This site on cysteine dioxygenase from Mycobacterium, an enzyme that oxidizes cysteine, poses a mixed chemical problem. Its strands present a greasy surface, with Trp38, Leu51, Leu70, Trp72, Leu74, Val94 and Val96, while arginines such as Arg53, Arg91 and Arg98 stand among and around those residues. A binder must cover the first without stranding the charge of the second.

Target sequence: MSATVSTPTRQRWLSALLTGRPHQTIPATDGRPYLQRWYLIPRNRILNIYLHRFLASDDPTLHDHPWPFLSWILARGYAEITPTGRRRRRRGSVAVHRADHRHRIVLPRDNSGREIPCLTLVVTGPHVRDWGFWCPTTGSGPGGERFIPWRQFGSGGCDAPTTTGDFRS

The starting binder was a 68-residue minibinder with four helices. In its modelled pose, Ile4, Leu8 and Ile11 of helix 1 and Phe17 of helix 2 covered greasy target residues. Glu7, Asp20 and Glu39 formed salt bridges with the target's Arg53, Arg91 and Arg98. Helices 3 and 4 added more greasy contacts.

Starting binder: QPDIFEELLKILFDPEFWRDIASGDPEALEREFEKMLEEYGDDDDVVYYFFTFKAIYRFLKRFAQSFQ

Computed backbone of the complex, before any changes:
């Protein structure tokens, strides 16, 4: 997640942890809660251990990461979509990835259509790159794609509408 | 959303969780760690933390296997 989030003081870190409050809640591009994150150790520049509760699926656009990481699914699961295909990850699955691993996570839905939250443990290495989204280029030939840093990726994503005042309702 | 402590306790006392850990493929994970050490192995802090996590994972796996 973003390196711009301030590190809490040790007292605030411990207080949140002991009361079960997430240290960070990351919104989806539409503003809904998407990811709750607990810092299991004080956040630092070398290695972090996060408990993640995914509340919503990732944006449809594949993203990469700022650090190498290990992901361990503790409860439930998700489908992982990568450039090479799709696989199901379930409780007990452990995967290790380079920072430039591109994927998106799709949560399963219950009978009412609600996404079923997934709990994971993530161990990260140090921040080694900027991360963001890999969008297909519109009007380019096959295989074209462009990288949009996470700070620039808005609610319109790759398909942000141009001003389309020609369409009448 | 359920209380996170309640959810974690359910996981820790779920035999299915521990069986899934015990059945994992440690050889695949070891290969991934070696790849990461090749890429980041000139940073002693990164090396130390990945080896530490690898050791913890091996311990948890052996622990889970001891009661299967």
């Amino acid at each position: 997640m973003s390196a711009t989030v301030s590190t809490p003081t040790r007292q605030r870190w411990l207080s949140a942890l002991l009361t079960g409050r997430p240290h960070q809640t990351i919104p989806a591009t539409d503003g809904r809660p998407y990811l709750q994150r607990w810092y299991l150790i004080p956040r630092n520049r070398i290695l972090n251990i996060y408990l993640h509760r995914f509340l919503a699926s990732d944006d449809p656009t594949l993203h990469d990461h700022p650090w190498p990481f290990l992901s361990w699914i503790l409860a439930r699961g998700y489908a992982e979509i990568t450039p090479t295909g799709r696989r199901r990850r379930r409780r007990g699955s452990v995967a290790v990835h380079r920072a430039d691993h591109r994927h998106r996570i799709v949560l399963p839905r219950d009978n009412s259509g609600r996404e079923i939250p997934c709990l994971t443990l993530v161990v990260t290495g140090p921040h080694v790159r900027d991360w963001g989204f890999w969008c297909p280029t519109t009007g380019s030939g096959p295989g074209g794609e462009r990288f949009i840093p996470w700070r620039q990726f808005g609610s319109g994503g790759c398909d942000a509408p141009t001003t389309t005042g020609d369409f009448r309702s | 959303q359920p209380d996170i402590f309640e959810e974690l306790l359910k996981i820790l006392f779920d035999p299915e969780f521990w069986r899934d850990i015990a059945s994992g493929d440690p050889e695949a994970l070891e290969r991934e760690f070696e790849k990461m050490l090749e890429e980041y192995g000139d940073d002693d802090d990164v090396v130390y933390y990945f080896f530490t996590f690898k050791a913890i994972y091996r311990f948890l796996k052996r622990f889970a296997q001891s009661f299967q």

All structures and outcomes here were computed, not measured, so every effect described is a prediction. Each round tested its substitutions together on the best design so far, and they were kept only if the prediction improved.

Round 1 combined D14L, in the loop before helix 2, with D20L, on helix 2. The predicted effect was negative, and the starting design was kept. Asp20 had formed a salt bridge with the target's Arg91, which Asp14 only grazed. The variant could not be placed confidently on the target. Leucine carries no charge, so losing the partner for Arg91 probably hurt.

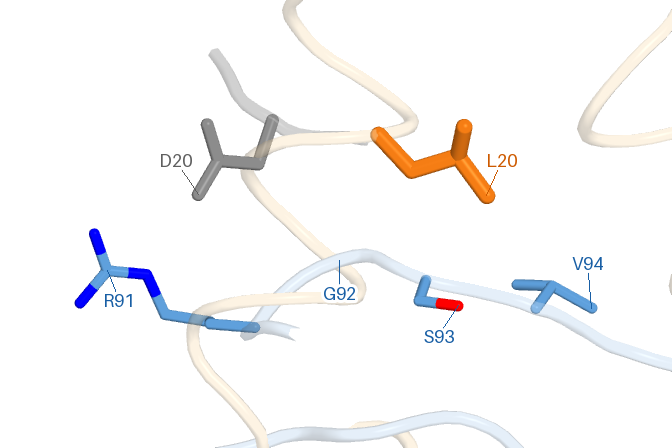
D20L beside the target's Arg91 and Val94, with the old side chain in gray, the new one in orange and target residues in blue. The close-ups each come from a single predicted structure, whose polar contacts are dashed; the description keeps to bonds found in a majority of the models.

Round 2 brought D3V in the N-terminal loop, F5I on helix 1 and F50M on helix 4. Again the predicted effect was negative, and nothing was carried forward. Phe5 had rested on the target's Leu18, Thr19 and Gly20, and Phe50 on Pro68; Asp3 had made only slight contact with Arg53. No reliable pose remained to show what replaced them. Both phenylalanines lost their flat aromatic ring, a plausible but unproven cause.

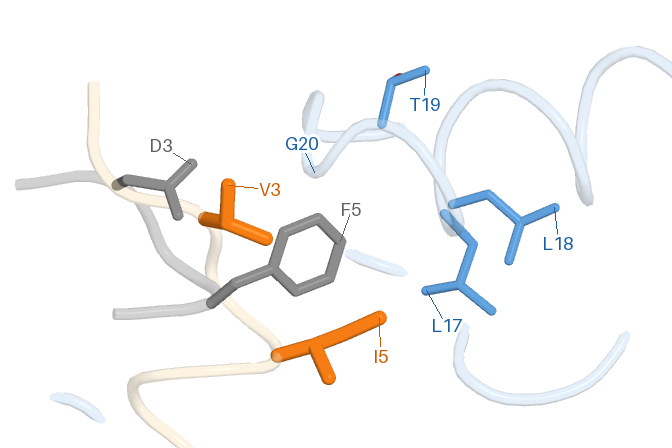
F5I and D3V, with the target's Leu17, Leu18, Thr19 and Gly20.

Round 3 joined I11M on helix 1 to E32I and Y40V on helix 3. The prediction moved in the negative direction, so the best design so far was unchanged. Ile11 had covered the target's Leu74 and Ala75, Glu32 had lain against Val96, and Tyr40 against Pro68. The variant's placement was too uncertain to read. Valine is much smaller than tyrosine, so cover over Pro68 may have shrunk, though any of the three could be responsible.

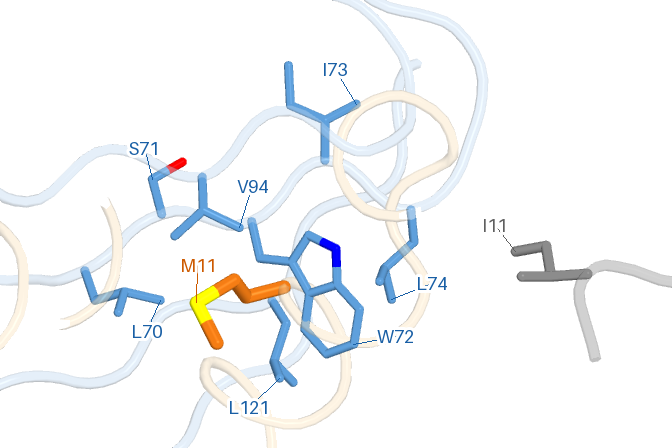
I11M near the target's Trp72 and Leu74.

Round 4 changed three helix 1 residues: I4V, E7Y and L8W. The predicted effect was negative, and the set was dropped. Ile4 had touched the target's Gly20, Trp38, Leu51 and Leu119; Glu7 had paired with Arg53; Leu8 had sat on Leu51. The model lost confidence in the whole arrangement. Tyrosine cannot supply the negative charge that glutamate offered Arg53, which may be part of the reason.

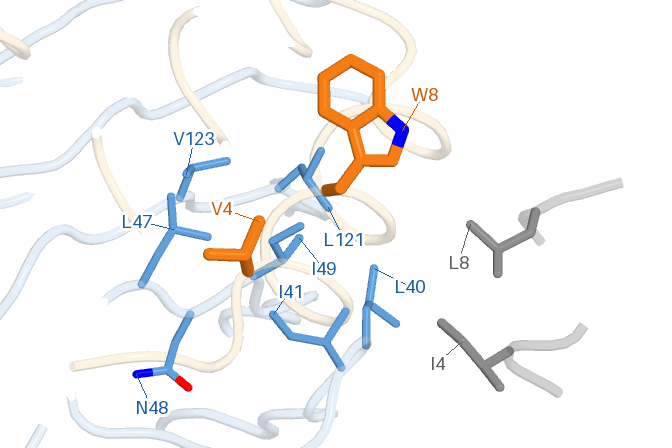
I4V and L8W, with target residues including Leu47, Ile49 and Val123.

Round 5 tried L8F on helix 1 with L29M on helix 3. This pair, too, had a negative predicted effect and was set aside. Leu8 had contacted the target's Leu51, and Leu29 its Val94. Both replacements are greasy, so polarity does not explain the result. Perhaps the altered size or shape fitted poorly, but without a dependable pose that stays a guess.

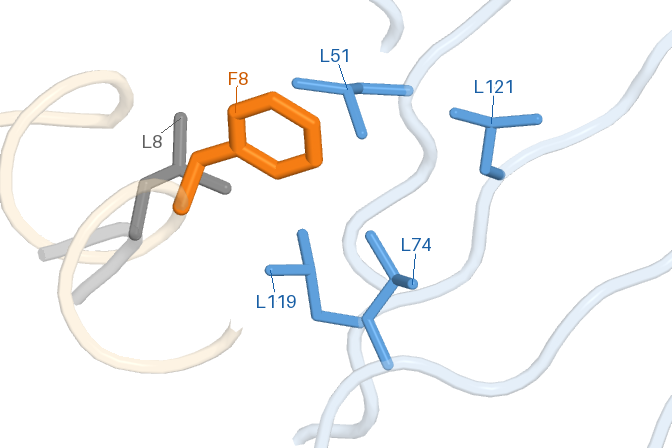
L8F near the target's Leu51, Leu74 and Leu119.

Round 6 paired E7Y on helix 1 with F50D on helix 4. The predicted effect was negative, and the starting design still stood. The changes removed Glu7's salt bridge with the target's Arg53 and Phe50's contact with Pro68, and no trustworthy pose replaced them. A charged aspartate is a poor substitute for a greasy ring against proline, which may have added to the loss at Arg53.

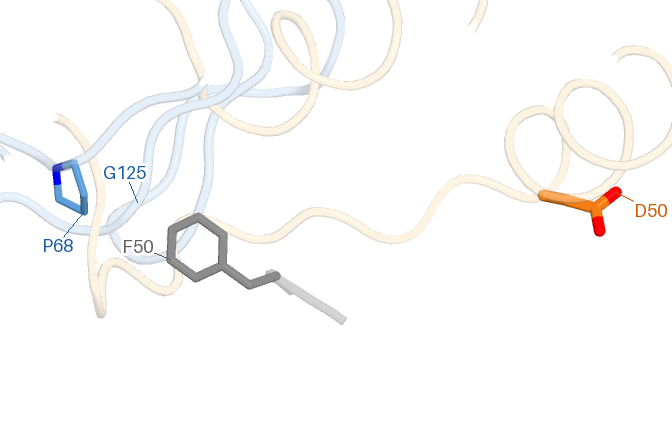
F50D near the target's Pro68 and Gly125.

Round 7 put I4S and E7K on helix 1 and F53I on helix 4. The outcome was once more a negative predicted effect, with no change to the best design so far. Ile4 had met four target residues, Trp38 and Leu51 among them, while Phe53 had covered Leu70 and Val123. The binder's position became uncertain. Lysine at position 7 would bring positive charge toward the target's Arg53, so repulsion is a likely contributor.

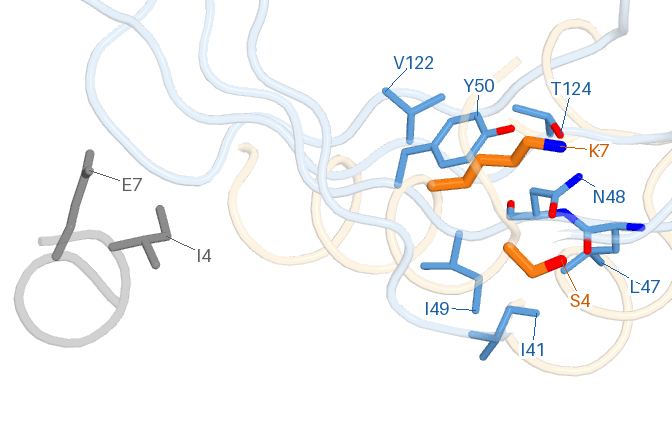
I4S and E7K, with target residues including Leu47, Ile49 and Val122.

Round 8 combined A28E on helix 3 with Y49F on helix 4. The predicted effect was strongly positive, and both became part of the best design so far. Ala28 had made no steady contact with the target, whereas Glu28 formed a salt bridge with Arg87. Phe49 kept Tyr49's contact with Leu47 but gave up Ile46. The new pairing of opposite charges probably helped, although the two substitutions were never separated.

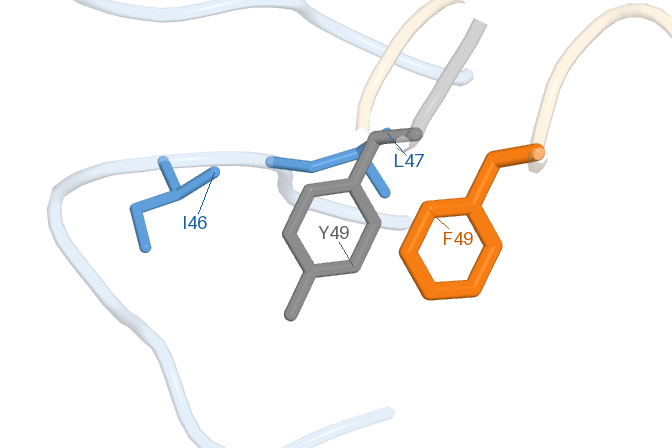
Y49F near the target's Ile46 and Leu47.

Round 9 tested Q1M in the N-terminal loop, E32D on helix 3 and I56L on helix 4. The predicted effect was strongly negative, and the round 8 design was retained. Met1 lost Gln1's contacts with the target's Arg53 and Leu55. Asp32 still touched Val96 but lost Ala95 and a side-chain hydrogen bond to the backbone of Val96. Position 56 had no steady contact before or after. Aspartate is shorter than glutamate, which may explain the reduced reach at 32.

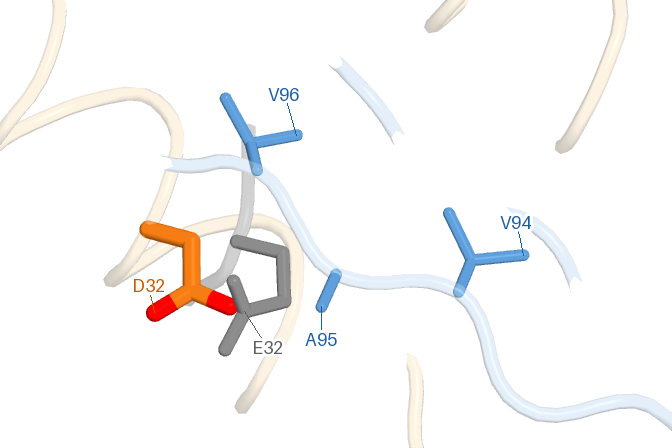
E32D near the target's Val94, Ala95 and Val96.

Round 10 introduced E7Q on helix 1, E39D on helix 3 and F50L on helix 4. The predicted effect was strongly negative, so none was adopted. Gln7 kept a hydrogen bond to the target's Arg53 and its contact with Leu119, but no salt bridge. Asp39 preserved the pairing with Arg98. Leu50 lost Phe50's contacts with Leu70 and Val123. Neutral glutamine cannot balance arginine's charge, a likely part of the cost.

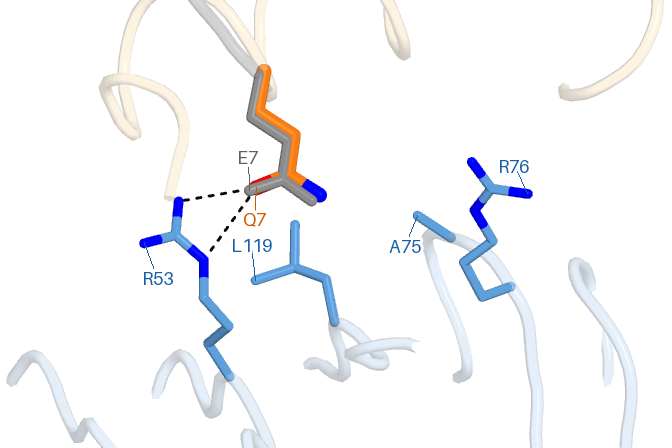
E7Q near the target's Arg53 and Leu119.

Round 11 joined L29V and M36L on helix 3 to F50Y on helix 4. The predicted effect was strongly positive, and all three were added to the best design so far. Val29 held the contact with the target's Val94. Leu36 touched Pro68, Val96 and Arg98, where Met36 had reached only Val96. Tyr50 had no steady contact, unlike Phe50 before it. The broader greasy contact at 36 may have helped, but the trio was not split.

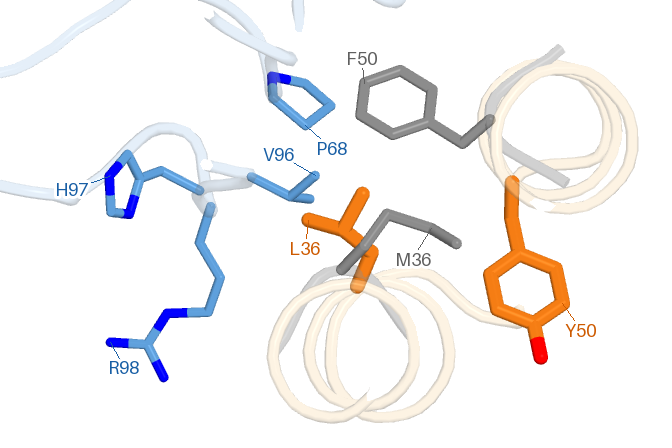
M36L and F50Y, with the target's Pro68, Val96, His97 and Arg98.

Round 12 paired F17R on helix 2 with L36I on helix 3. The predicted effect was strongly negative, and the round 11 design stayed in place. Phe17 had covered the target's Trp72 and Leu74 and lain against Arg91; Leu36 had its three contacts. The variant had no dependable pose. Arginine at 17 would set positive charge near Arg91, so repulsion may have contributed.

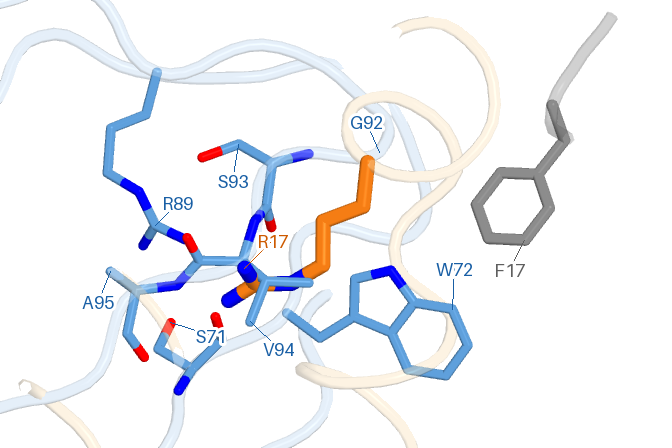
F17R, with target residues including Trp72, Arg89 and Val94.

Round 13 made three modest changes on helix 1: I4L, E7D and I11V. Modest or not, the predicted effect was strongly negative, and they were not kept. Ile4 had its four-residue contact, Glu7 its salt bridge with the target's Arg53, and Ile11 its contact with Leu74. Confidence in the pose disappeared. Aspartate keeps the charge but is shorter than glutamate, so it may have reached Arg53 less well.

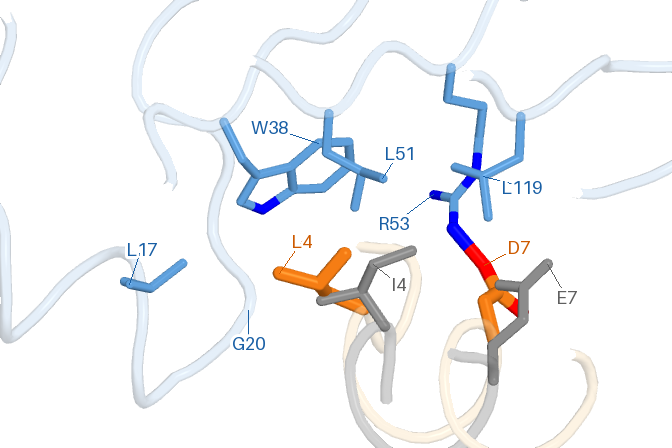
I4L and E7D, with target residues including Trp38, Leu51 and Arg53.

Round 14 combined D3S in the N-terminal loop with L60I on helix 4. The predicted effect was strongly negative, and the best design so far did not change. Asp3 had no steady contact, and Leu60 had rested on the target's Trp72. Isoleucine is as greasy as leucine and similar in size, so these contacts do not account for so large a drop.

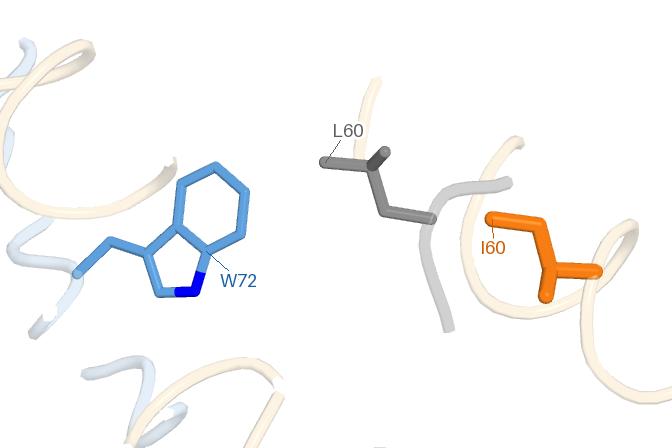
L60I near the target's Trp72.

Round 15 tried E28W on helix 3 with F53I on helix 4. The predicted effect was strongly negative, and Glu28 and Phe53 were retained. Trp28 gained contacts with the target's Ala95 and His97 but lost the salt bridge with Arg87. Ile53 kept Val123 and lost Leu47. Elsewhere, Val29 came away from Val94 and Val46 from Pro68. Tryptophan's added bulk probably did not make up for the missing charge.

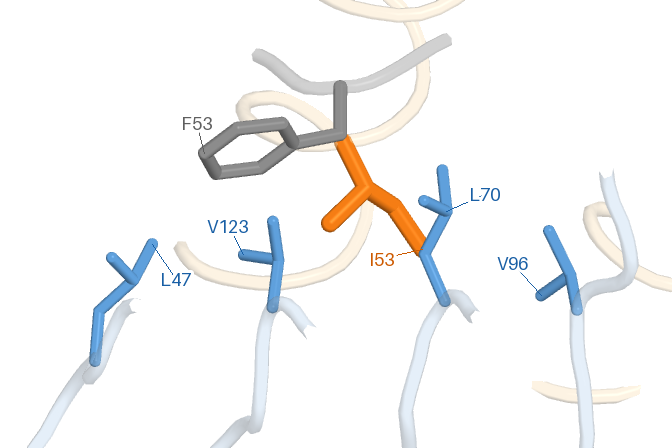
F53I, with the target's Leu47, Leu70, Val96 and Val123.

Round 16 placed F5D on helix 1 and E32D on helix 3. The predicted effect was strongly negative, and the pair was discarded. Phe5 had touched the target's Leu17 and Gly20, and Glu32 its Val96. The variant's pose could not be trusted. A charged aspartate suits the greasy Leu17 badly, which may explain part of the loss.

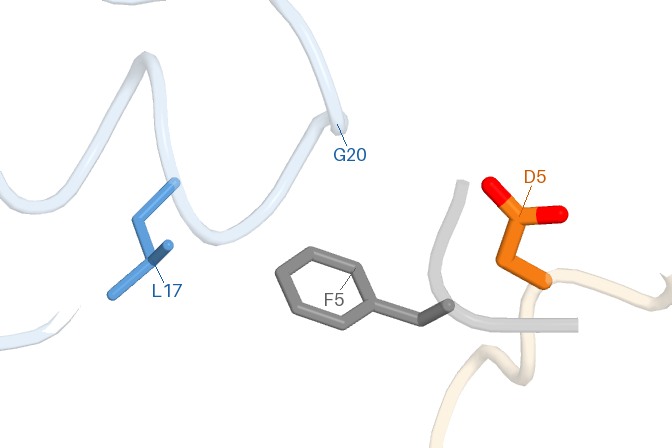
F5D near the target's Leu17 and Gly20.

Round 17 brought together F17H on helix 2, E28M on helix 3 and F49Q on helix 4. The predicted effect was strongly negative, leaving the best design so far as it was. Phe17 had covered the target's Trp72 and Leu74, Glu28 had paired with Arg87, and Phe49 had lain against Phe69, Val123, Thr124 and Gly125. No confident placement survived. Glutamine is polar where phenylalanine was greasy, one likely weakness among three changes.

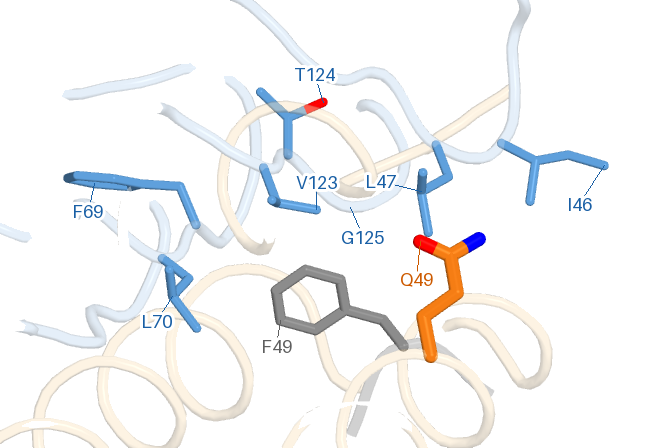
F49Q, with target residues including Leu47, Phe69 and Val123.

Round 18 tested D20V on helix 2, Y40A on helix 3 and F53Y on helix 4. The predicted effect was strongly negative, and the earlier residues stayed. Asp20 had paired with the target's Arg91. Tyr40 had touched Pro68, Arg98 and Val128, with a side-chain hydrogen bond to the backbone of Ala99, and Phe53 had covered Leu47 and Val123. The pose became unreliable. Alanine is too small and nonpolar to replace what tyrosine did, a probable factor.

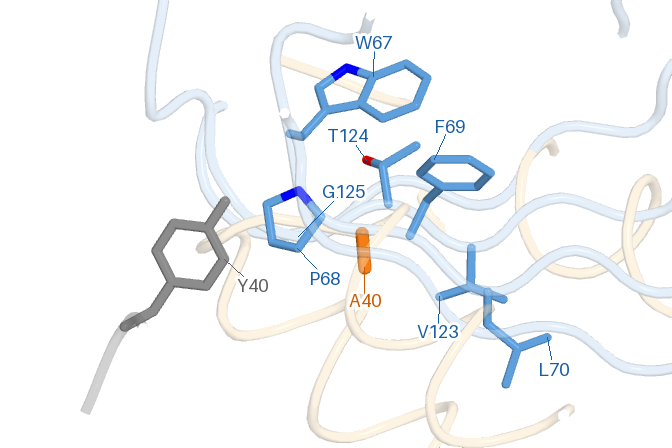
Y40A, with target residues including Pro68, Leu70 and Gly125.

Round 19 combined I11V on helix 1, V29L on helix 3 and D45E on helix 4. The predicted effect was strongly negative, and none was carried forward. Val11 only brushed the target's Leu74, Ala75 and Leu119, while Leu29 held Val94. Glu45 lost Asp45's contact with Ile46 and met Pro126 only lightly. Ile4 also lost Leu119, and Tyr40 lost Pro68. Valine is smaller than isoleucine, which may explain the weaker contact at 11.

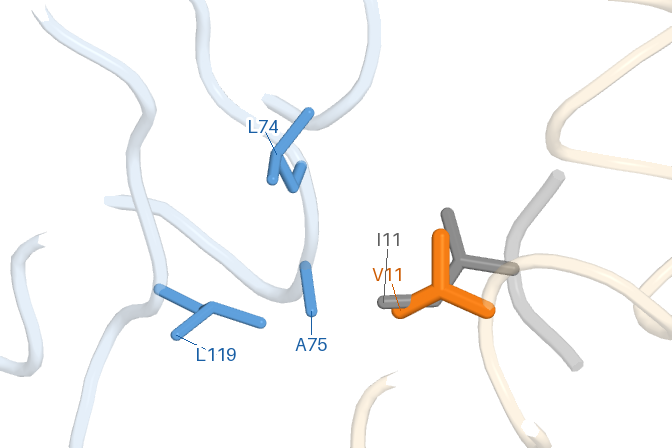
I11V near the target's Leu74, Ala75 and Leu119.

The best design overall was therefore the one from round 11, carrying A28E, L29V, M36L, Y49F and F50Y. Its predicted improvement over the starting binder was large.

Final binder: QPDIFEELLKILFDPEFWRDIASGDPEEVEREFEKLLEEYGDDDDVVYFYFTFKAIYRFLKRFAQSFQ

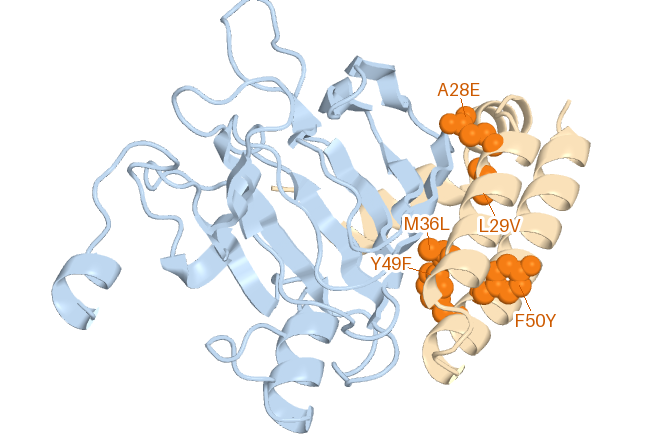
The whole final complex, with the target in pale blue, the binder in pale orange and the side chains that differ from the start as orange spheres.

For this target, the predictions favor a greasy core ringed by well-placed acids. On helix 1, they favor isoleucine at 4 and 11, phenylalanine at 5 and leucine at 8; even similar greasy replacements sat in losing sets. Phenylalanine at 17 covers the target's Trp72 and Leu74, and the positively charged or polar replacements tried there fared badly. Phenylalanine also looks best at 49 and 53, and tyrosine at 40.

Among the charges, glutamate at 7 faces Arg53, aspartate at 20 faces Arg91, and glutamate at 28 faces Arg87. Uncharged replacements at all three appeared only in losing rounds, as did lysine and the shorter aspartate at 7. Glutamate at 32 also outlasted every alternative tried.

Valine at 29 and leucine at 36 arrived in a winning set, and sets that changed them again lost. Position 50 is a caution: tyrosine was accepted there without steady contact, so a lost contact need not sink a design. Because substitutions were always tested in company, these are preferences for whole combinations, not proven effects of single residues. What the predictions most consistently disfavor is removing an acid that faces an arginine, or putting polar or charged groups where phenylalanine covers the greasy surface.